The target is a GNAT family acetyltransferase from Eubacteriales, possibly a single domain of it: MEFTKEANRIFAKNADGKLIAEVTFPDRSATTVDIDHTFVDDSLRGQGVAGQLMLAAVDAIRAQGKKAIATCPYAVGWFQKNPEFSDLLDSEISRNK

Our starting binder is a nanobody of 124 residues: QVQLQESGGGLVQAGESLRLSCAASGGTSSLKAMGWFRQAPGKEREFVASIRLRYGTLYAMDFVKGRFTISRDNSKNTLYLQMNSLKPEDTAVYYCAALRGSNSPYEAEFYDYWGQGTQVTVSS

This is the structural model for those sequences.
């Protein structure tokens, strides 16, 4: 699936301009982001779009030279299931607080 | 019932700064985010920046990063947009908007309340 990529947001819209997929990772500091929101429209359920958003986000965050925390529940679970990407995670300090 | 009133617009020269204000009144405790959109003549309204009110998380378009800063006062009734290094392409009507839901802060269609707008004109 083709995504539009911005510094802190990756998304897709359908032909009518409706948002159908989005991941946001706002800056938490100069060197870290928080993956705080994922959205996939019901019409795309069961197609692995949320995982595609996560891979695109990881790639974009790495390209910026940043680390991440995850506060979005989907993103938390995704990193647990994909431990090969755990090197991107900054620390669990904000999660353990 | 939430009412938003912008102020601080005007005419400035390229390279100068301007600070917009948005006064919020009514049931403001129900709001989860506040932000700024702009609309240039003949163009679609576009997202500029917003802030989540609970933790202060900031969202901004790439074109304004490093130049515009969104903030709010301690009373949480006034939203600011500090605009530095202004360019003629920043000329637009700037709208304050408020969001009650957890929807994307980037999409105008999700914002529940809107101000009347304030004109910003940047001359070369």
């Amino acid at each position: 699936m083709e995504f539009t990529k911005e510094a802190n947001r990756i998304f897709a819209k359908n032909a009518d301009g409706k948002l159908i997929a989005e991941v946001t990772f706002p800056d938490r500091s100069a060197t870290t982001v928080d993956i705080d929101h994922t959205f996939v429209d019901d019409s795309l359920r069961g197609q692995g779009v949320a995982g595609q958003l996560m891979l695109a986000a990881v790639d974009a965050i790495r390209a910026q030279g940043k680390k991440a925390i995850a506060t979005c529940p989907y993103a938390v679970g995704w990193f647990q299931k994909n431990p090969e990407f755990s090197d991107l995670l900054d620390s669990e300090i904000s999660r353990n607080k | 019932q939430v009412q938003l009133q912008e102020s601080g617009g005007g005419l400035v020269q390229a390279g100068e700064s301007l600070r917009l204000s948005c006064a919020a009144s009514g049931g403001t405790s129900s709001l989860k985010a506040m932000g700024w959109f702009r609309q240039a003549p003949g163009k679609e309204r576009e997202f500029v920046a917003s802030i989540r009110l609970r933790y202060g998380t900031l969202y901004a378009m790439d074109f304004v990063k490093g130049r515009f800063t969104i903030s709010r006062d301690n009373s949480k009734n006034t939203l600011y947009l500090q605009m530095n290094s202004l360019k003629p392409e920043d000329t637009a009507v700037y709208y304050c908007a408020a969001l009650r839901g957890s929807n994307s802060p980037y999409e105008a269609e999700f914002y529940d309340y809107w101000g009347q707008g304030t004109q910003v004109t940047v001359s070369s």

The site spans several target strands and neighbouring loops, and we number both chains sequentially, without an antibody scheme. In the binder's CDR2, Thr57 and Tyr59 rest against target Pro26, and Tyr59 hydrogen-bonds to target Asp36. From the framework, Asp62 and Lys65 hydrogen-bond to the target's Ala7 backbone and Asn8, respectively. In CDR3, Ser104 hydrogen-bonds to target Glu22, Tyr106 lies against target Arg9 and Thr24, and Glu107 forms salt bridges with target Arg9 and Lys13.

Every structure and outcome here is computed, not measured. Edits are always in the binder, and each variant is compared with the baseline, the best design so far.

We begin with p.Tyr106Lys and p.Phe110Leu, both in CDR3. Tyr106 lies against target Arg9 and Thr24, while Phe110 just grazes target Leu19. The modelled interaction gets much weaker. No reliable pose emerges, perhaps because lysine puts a positive charge beside Arg9, where an aromatic ring used to sit.

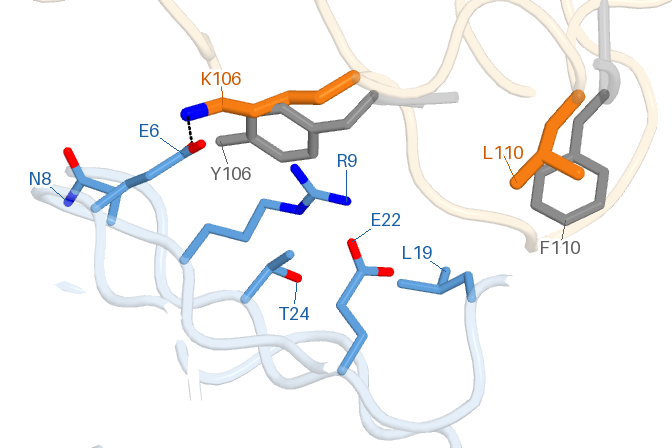
The edits p.Tyr106Lys and p.Phe110Leu near target Arg9, Leu19 and Thr24, with old side chains gray, new ones orange and target residues blue. In every panel, a dashed line is a polar contact in that particular model; only those that persist from model to model count as bonds in the text.

Next, p.Tyr59Lys and p.Tyr106Asp replace the tyrosine at target Pro26 and Asp36 and the one at target Arg9 and Thr24. This is predicted to impair binding severely. The binder has no dependable placement. Both new charges look complementary to their neighbours, but charge probably cannot substitute for the packing of the rings.

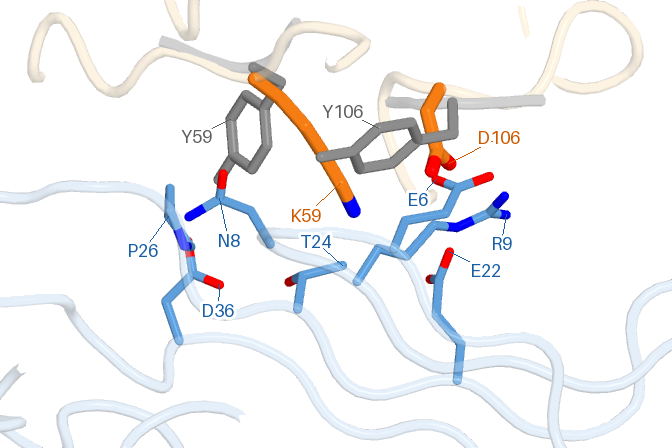
The edits p.Tyr59Lys and p.Tyr106Asp on the baseline pose, near target Arg9, Thr24, Pro26 and Asp36.

Now p.Tyr59Lys comes with p.Tyr106Trp, changing the same contacts with target Pro26, Asp36, Arg9 and Thr24. The pair is predicted to be very harmful, and the pose is uncertain. Tryptophan is aromatic but may be too bulky here, or the loss of Tyr59 may be enough by itself.

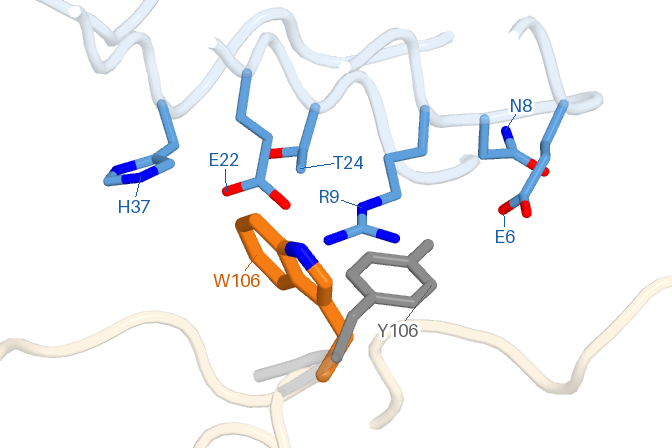
The edit p.Tyr106Trp on the baseline pose, near target Arg9, Glu22 and Thr24.

Take p.Thr57Leu with p.Tyr106Lys. The threonine rests on target Pro26, and the tyrosine on target Arg9 and Thr24. Predicted binding falls sharply, leaving no trustworthy pose. Leucine could crowd the proline, but the lysine at 106 is a suspect shared with our first variant.

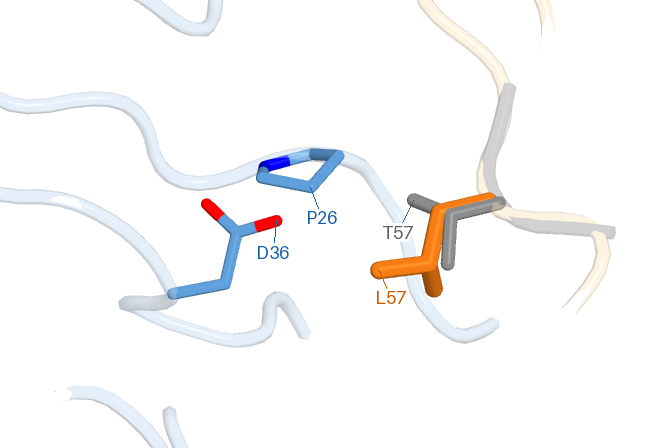
The edit p.Thr57Leu on the baseline pose, beside target Pro26 and Asp36.

With p.Thr57Ser and p.Gly101Phe, we trim a methyl group from the residue touching target Pro26 and enlarge a CDR3 glycine that has no steady target contact. The modelled interaction gets far weaker, and no clear pose forms. Serine may cover the proline less well, or the loop may need glycine's flexibility.

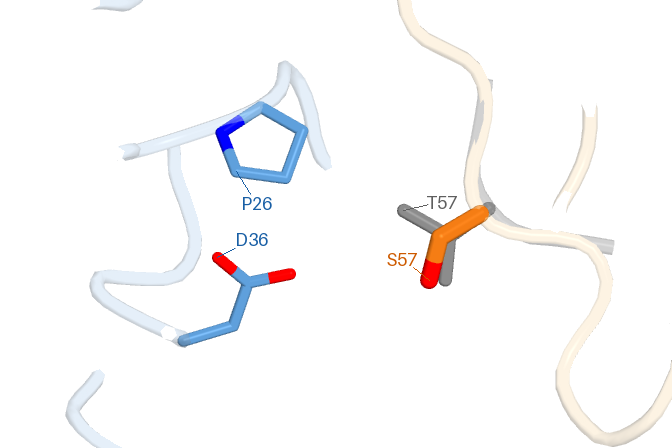
The edit p.Thr57Ser on the baseline pose, beside target Pro26 and Asp36.

Then come p.Leu58Ile in CDR2 and p.Ser102Asp in CDR3. Leu58 only brushes target Pro26, as Ser102 does target His37. Together they are predicted to improve binding, and both carry into the new baseline. The new residues make the same faint contacts, so these do not explain the gain. Isoleucine's branching might steady the local backbone, but we cannot credit either edit alone.

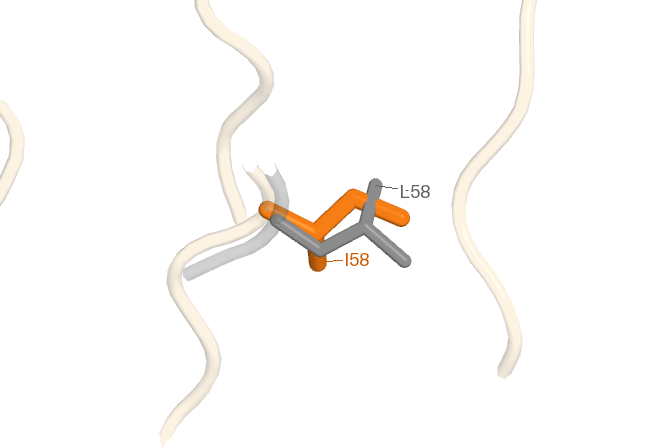
The edit p.Leu58Ile, with no target residue close enough to be drawn.

Consider p.Tyr59Val and p.Tyr106Phe. Tyr59 meets target Pro26 and Asp36, and Tyr106 meets target Arg9 and Thr24. The variant is predicted to impair binding. The nanobody adopts a different pose, with Val59 against target Phe3 and Lys5, and Phe106 against target Lys5, Asp59 and Ala60. Losing both hydroxyls and one ring plausibly releases it from the original site.

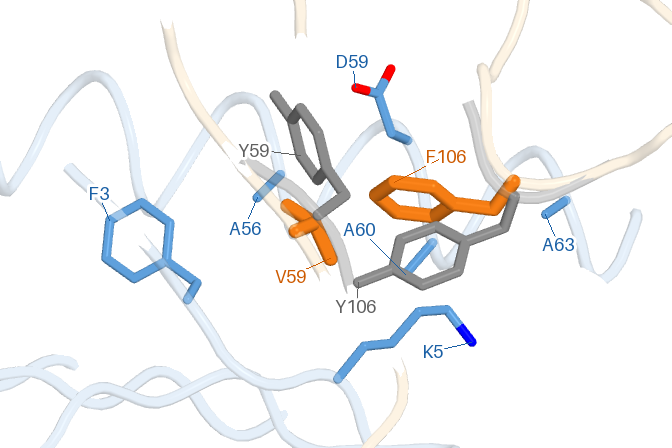
The edits p.Tyr106Phe and p.Tyr59Val near target Phe3, Lys5, Asp59 and Ala60, with the old binder laid onto the new pose.

In p.Thr57Ala with p.Tyr106Asp, we shorten the side chains facing target Pro26 and target Arg9 and Thr24. This is predicted to be strongly harmful. The complex has no settled arrangement, possibly because both loops give up packing surface at once.

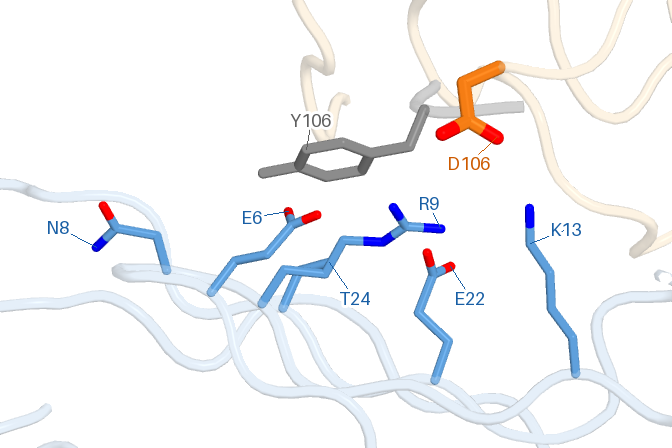
The edit p.Tyr106Asp near target Arg9, Lys13, Glu22 and Thr24.

Within CDR3, we try p.Ser104Arg and p.Glu109Asp. Ser104 hydrogen-bonds to target Glu22, whereas Glu109 has no lasting target contact. The modelled interaction weakens greatly, with no reliable pose. Arginine could in principle pair with Glu22, but it may be too long for a space that suits serine, and target Arg9 is nearby.

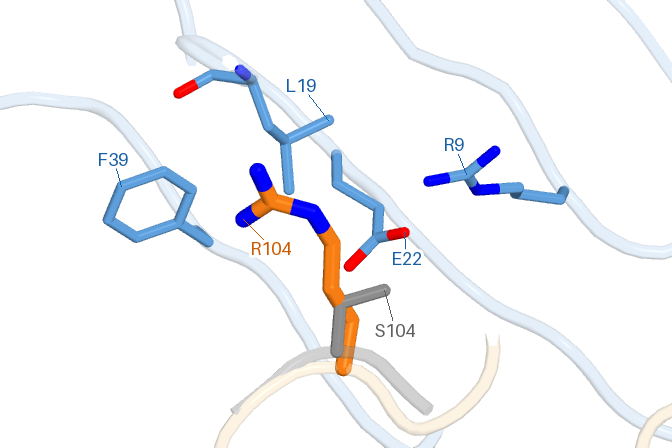
The edit p.Ser104Arg on the baseline pose, near target Arg9, Leu19, Glu22 and Phe39.

Now take p.Tyr55Ala in CDR2 and p.Leu99Lys in CDR3, where neither old residue touches the target steadily. The pair is predicted to be helpful, and both edits join the baseline. Neither new residue makes a steady contact either, so the effect may be indirect, perhaps through loop shape. The baseline's Glu107 now also rests against target Leu19 and sits near the like charge of target Glu22.

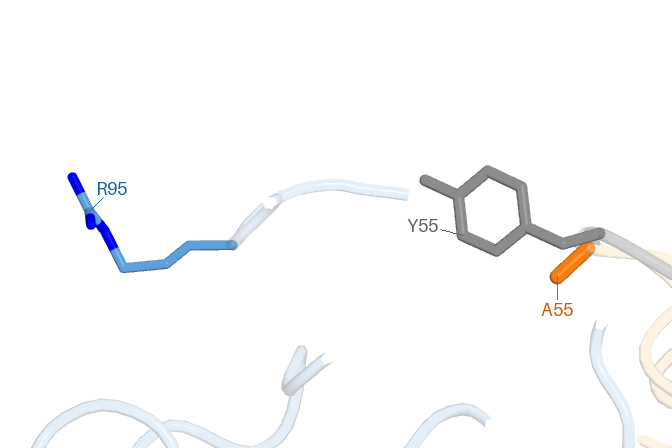
The edit p.Tyr55Ala, shown with target Arg95.

Next are p.Tyr59Met and p.Glu107Leu. The tyrosine engages target Pro26 and Asp36, and the glutamate bridges to target Arg9 and Lys13. They are predicted to impair binding badly, and the pose becomes uncertain. Leucine might suit target Leu19 and avoid repulsion from Glu22, but these greasy side chains cannot keep the salt bridges or the tyrosine's hydrogen bond.

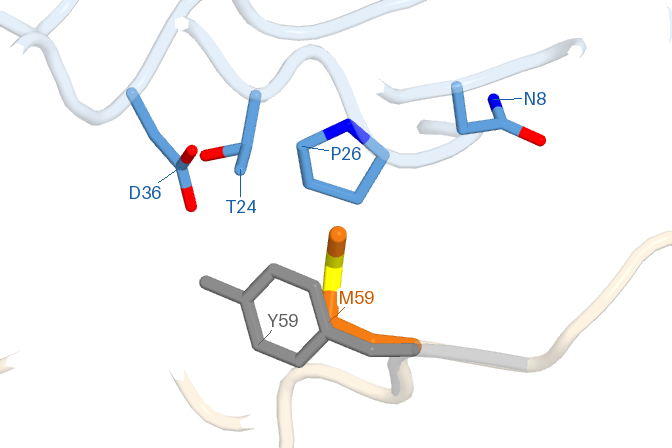
The edit p.Tyr59Met on the baseline pose, near target Thr24, Pro26 and Asp36.

With p.Asp102Ser and p.Tyr106Ala, we restore the starting serine where aspartate grazes target His37, and remove the ring lying on target Arg9 and Thr24. The modelled interaction gets much weaker. Ser102 still grazes His37. Ala106 touches Arg9 but loses Thr24, which the binder's Tyr59 and Pro105 now contact. That rearrangement probably makes up poorly for the ring, though the reversion may also contribute.

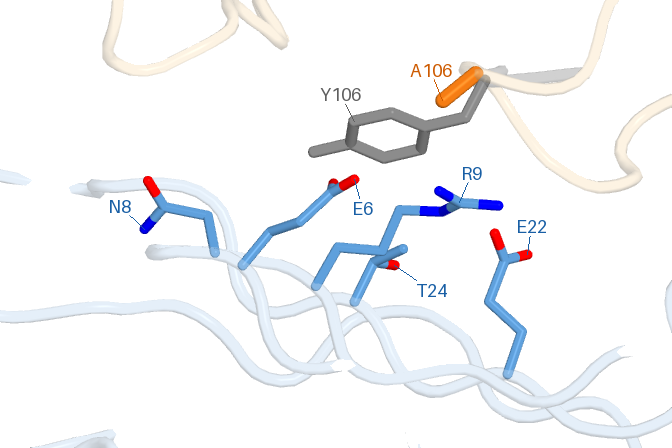
The edit p.Tyr106Ala near target Arg9, Glu22 and Thr24.

In CDR2, p.Arg52Asn accompanies p.Tyr59Phe. Arg52 lightly touches target Asp36, while Tyr59 hydrogen-bonds to it and rests on target Pro26. The prediction is a large loss of binding, without a dependable pose. Phenylalanine keeps the ring, so the missing hydroxyl may matter, as may the loss of a positive charge near Asp36.

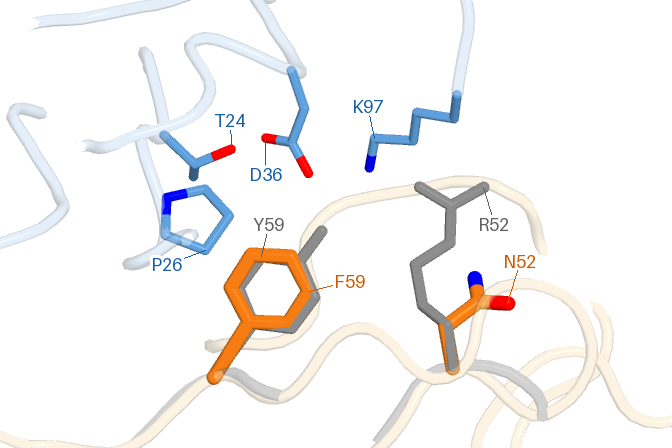
The edits p.Tyr59Phe and p.Arg52Asn on the baseline pose, near target Thr24, Pro26 and Asp36.

We turn to p.Arg52Glu and p.Ser104Lys, replacing the arginine at the edge of target Asp36 and the serine bonded to target Glu22. These are predicted to be very harmful. No convincing pose is found. Glutamate may repel Asp36, and lysine, like arginine before it, may not fit at 104.

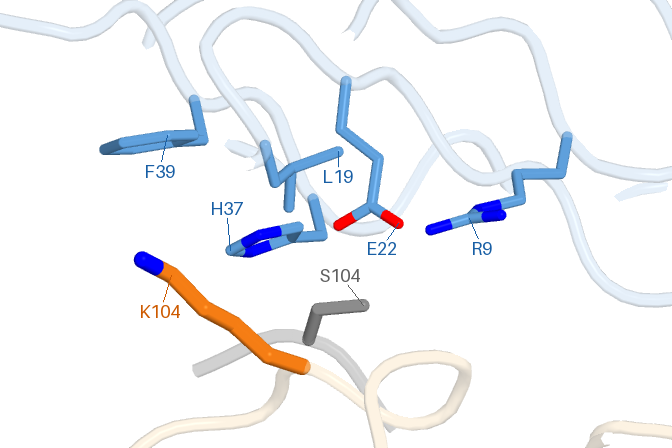
The edit p.Ser104Lys on the baseline pose, near target Arg9, Glu22, His37 and Phe39.

Then p.Tyr59Pro comes with p.Glu107Leu, changing the contacts with target Pro26 and Asp36 and the salt bridges to target Arg9 and Lys13. Modelled binding drops steeply, and the binder cannot be placed reliably. Beyond removing those polar interactions, the variant adds a proline that may distort the backbone.

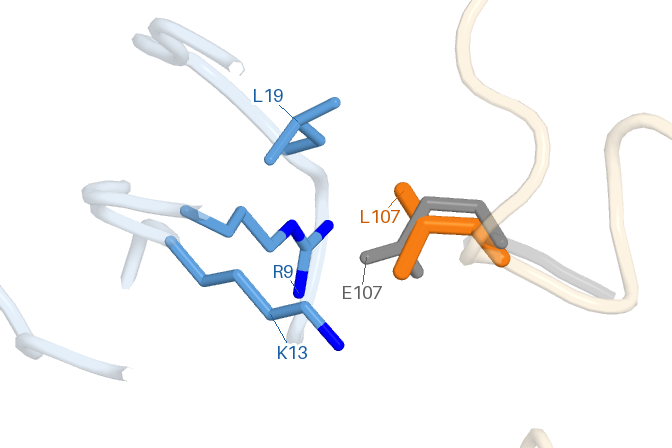
The edit p.Glu107Leu on the baseline pose, near target Arg9, Lys13 and Leu19.

Consider p.Ile58Ser and p.Tyr106Arg. Ile58 skims target Pro26, and Tyr106 lies on target Arg9 and Thr24. The combination is predicted to impair binding heavily, again with an unresolved pose. Arginine has a flat end group, but its charge probably sits badly beside Arg9, and serine may support CDR2 less well than isoleucine.

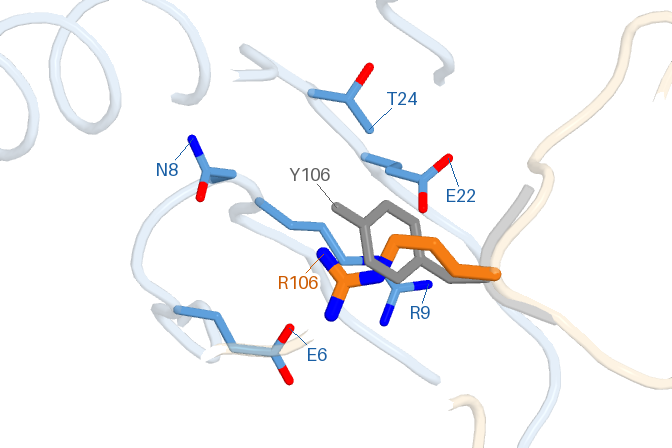
The edit p.Tyr106Arg on the baseline pose, near target Arg9, Glu22 and Thr24.

With p.Lys32Tyr in CDR1 and p.Ala55Tyr in CDR2, we add one tyrosine and restore another, at positions lacking steady target contact. The modelled interaction becomes far weaker. The pose shifts: Tyr32 brushes target Asp36, Tyr55 brushes target Asp34, and the backbone of binder Asp102 hydrogen-bonds to target His37. The added bulk may push the binder out of its better fit, despite the new contacts.

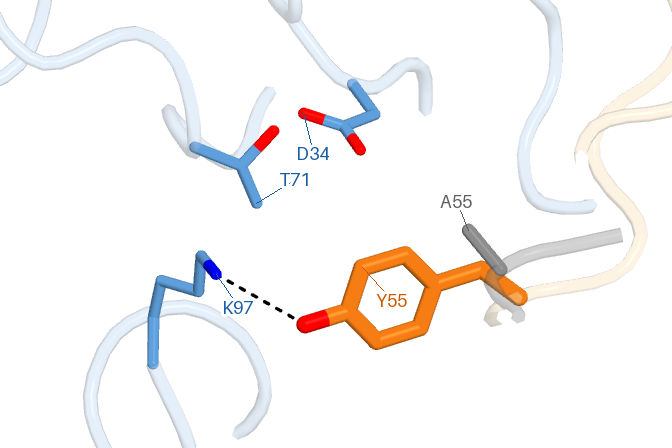
The edit p.Ala55Tyr near target Asp34, Thr71 and Lys97, with the old binder laid onto the new pose.

The best design overall carries p.Tyr55Ala, p.Leu58Ile, p.Leu99Lys and p.Ser102Asp: QVQLQESGGGLVQAGESLRLSCAASGGTSSLKAMGWFRQAPGKEREFVASIRLRAGTIYAMDFVKGRFTISRDNSKNTLYLQMNSLKPEDTAVYYCAAKRGDNSPYEAEFYDYWGQGTQVTVSS

It is predicted to bind far better than the start, with a confidently modelled interface, although none of its edited residues makes a substantial target contact. Binder Lys65 now adds a salt bridge to target Asp27, while binder Asp62 still rests on target Ala7 without the earlier hydrogen bond.

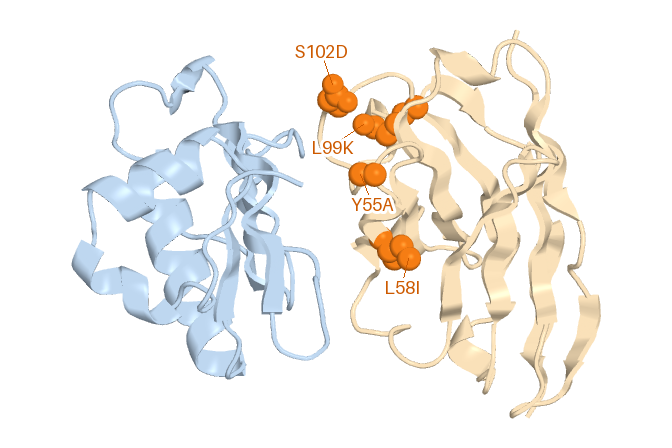
The final complex, with the target pale blue, the binder pale orange and side chains that differ from the start as orange spheres.

So what does this target want from a binder? Since edits always come in pairs, each preference is an inference. The predictions favor tyrosine at 59, offering a ring to target Pro26 and a hydrogen bond to Asp36, and tyrosine at 106, offering a broad, uncharged face to target Arg9 and Thr24. They favor threonine at 57 against target Pro26, a small hydrogen-bonding residue at 104 for target Glu22, and an acid at 107 for target Arg9 and Lys13. Framework Asp62 and Lys65 complete the interface, though no variant tests them.

The predictions argue against trading either tyrosine for a charge, placing long basic side chains at 104, removing the acid at 107 or the arginine at 52, and adding bulky rings at 32 and 55 together. They favor keeping the central contacts intact and tuning the residues around them, as with Ile58 plus Asp102, and Ala55 plus Lys99.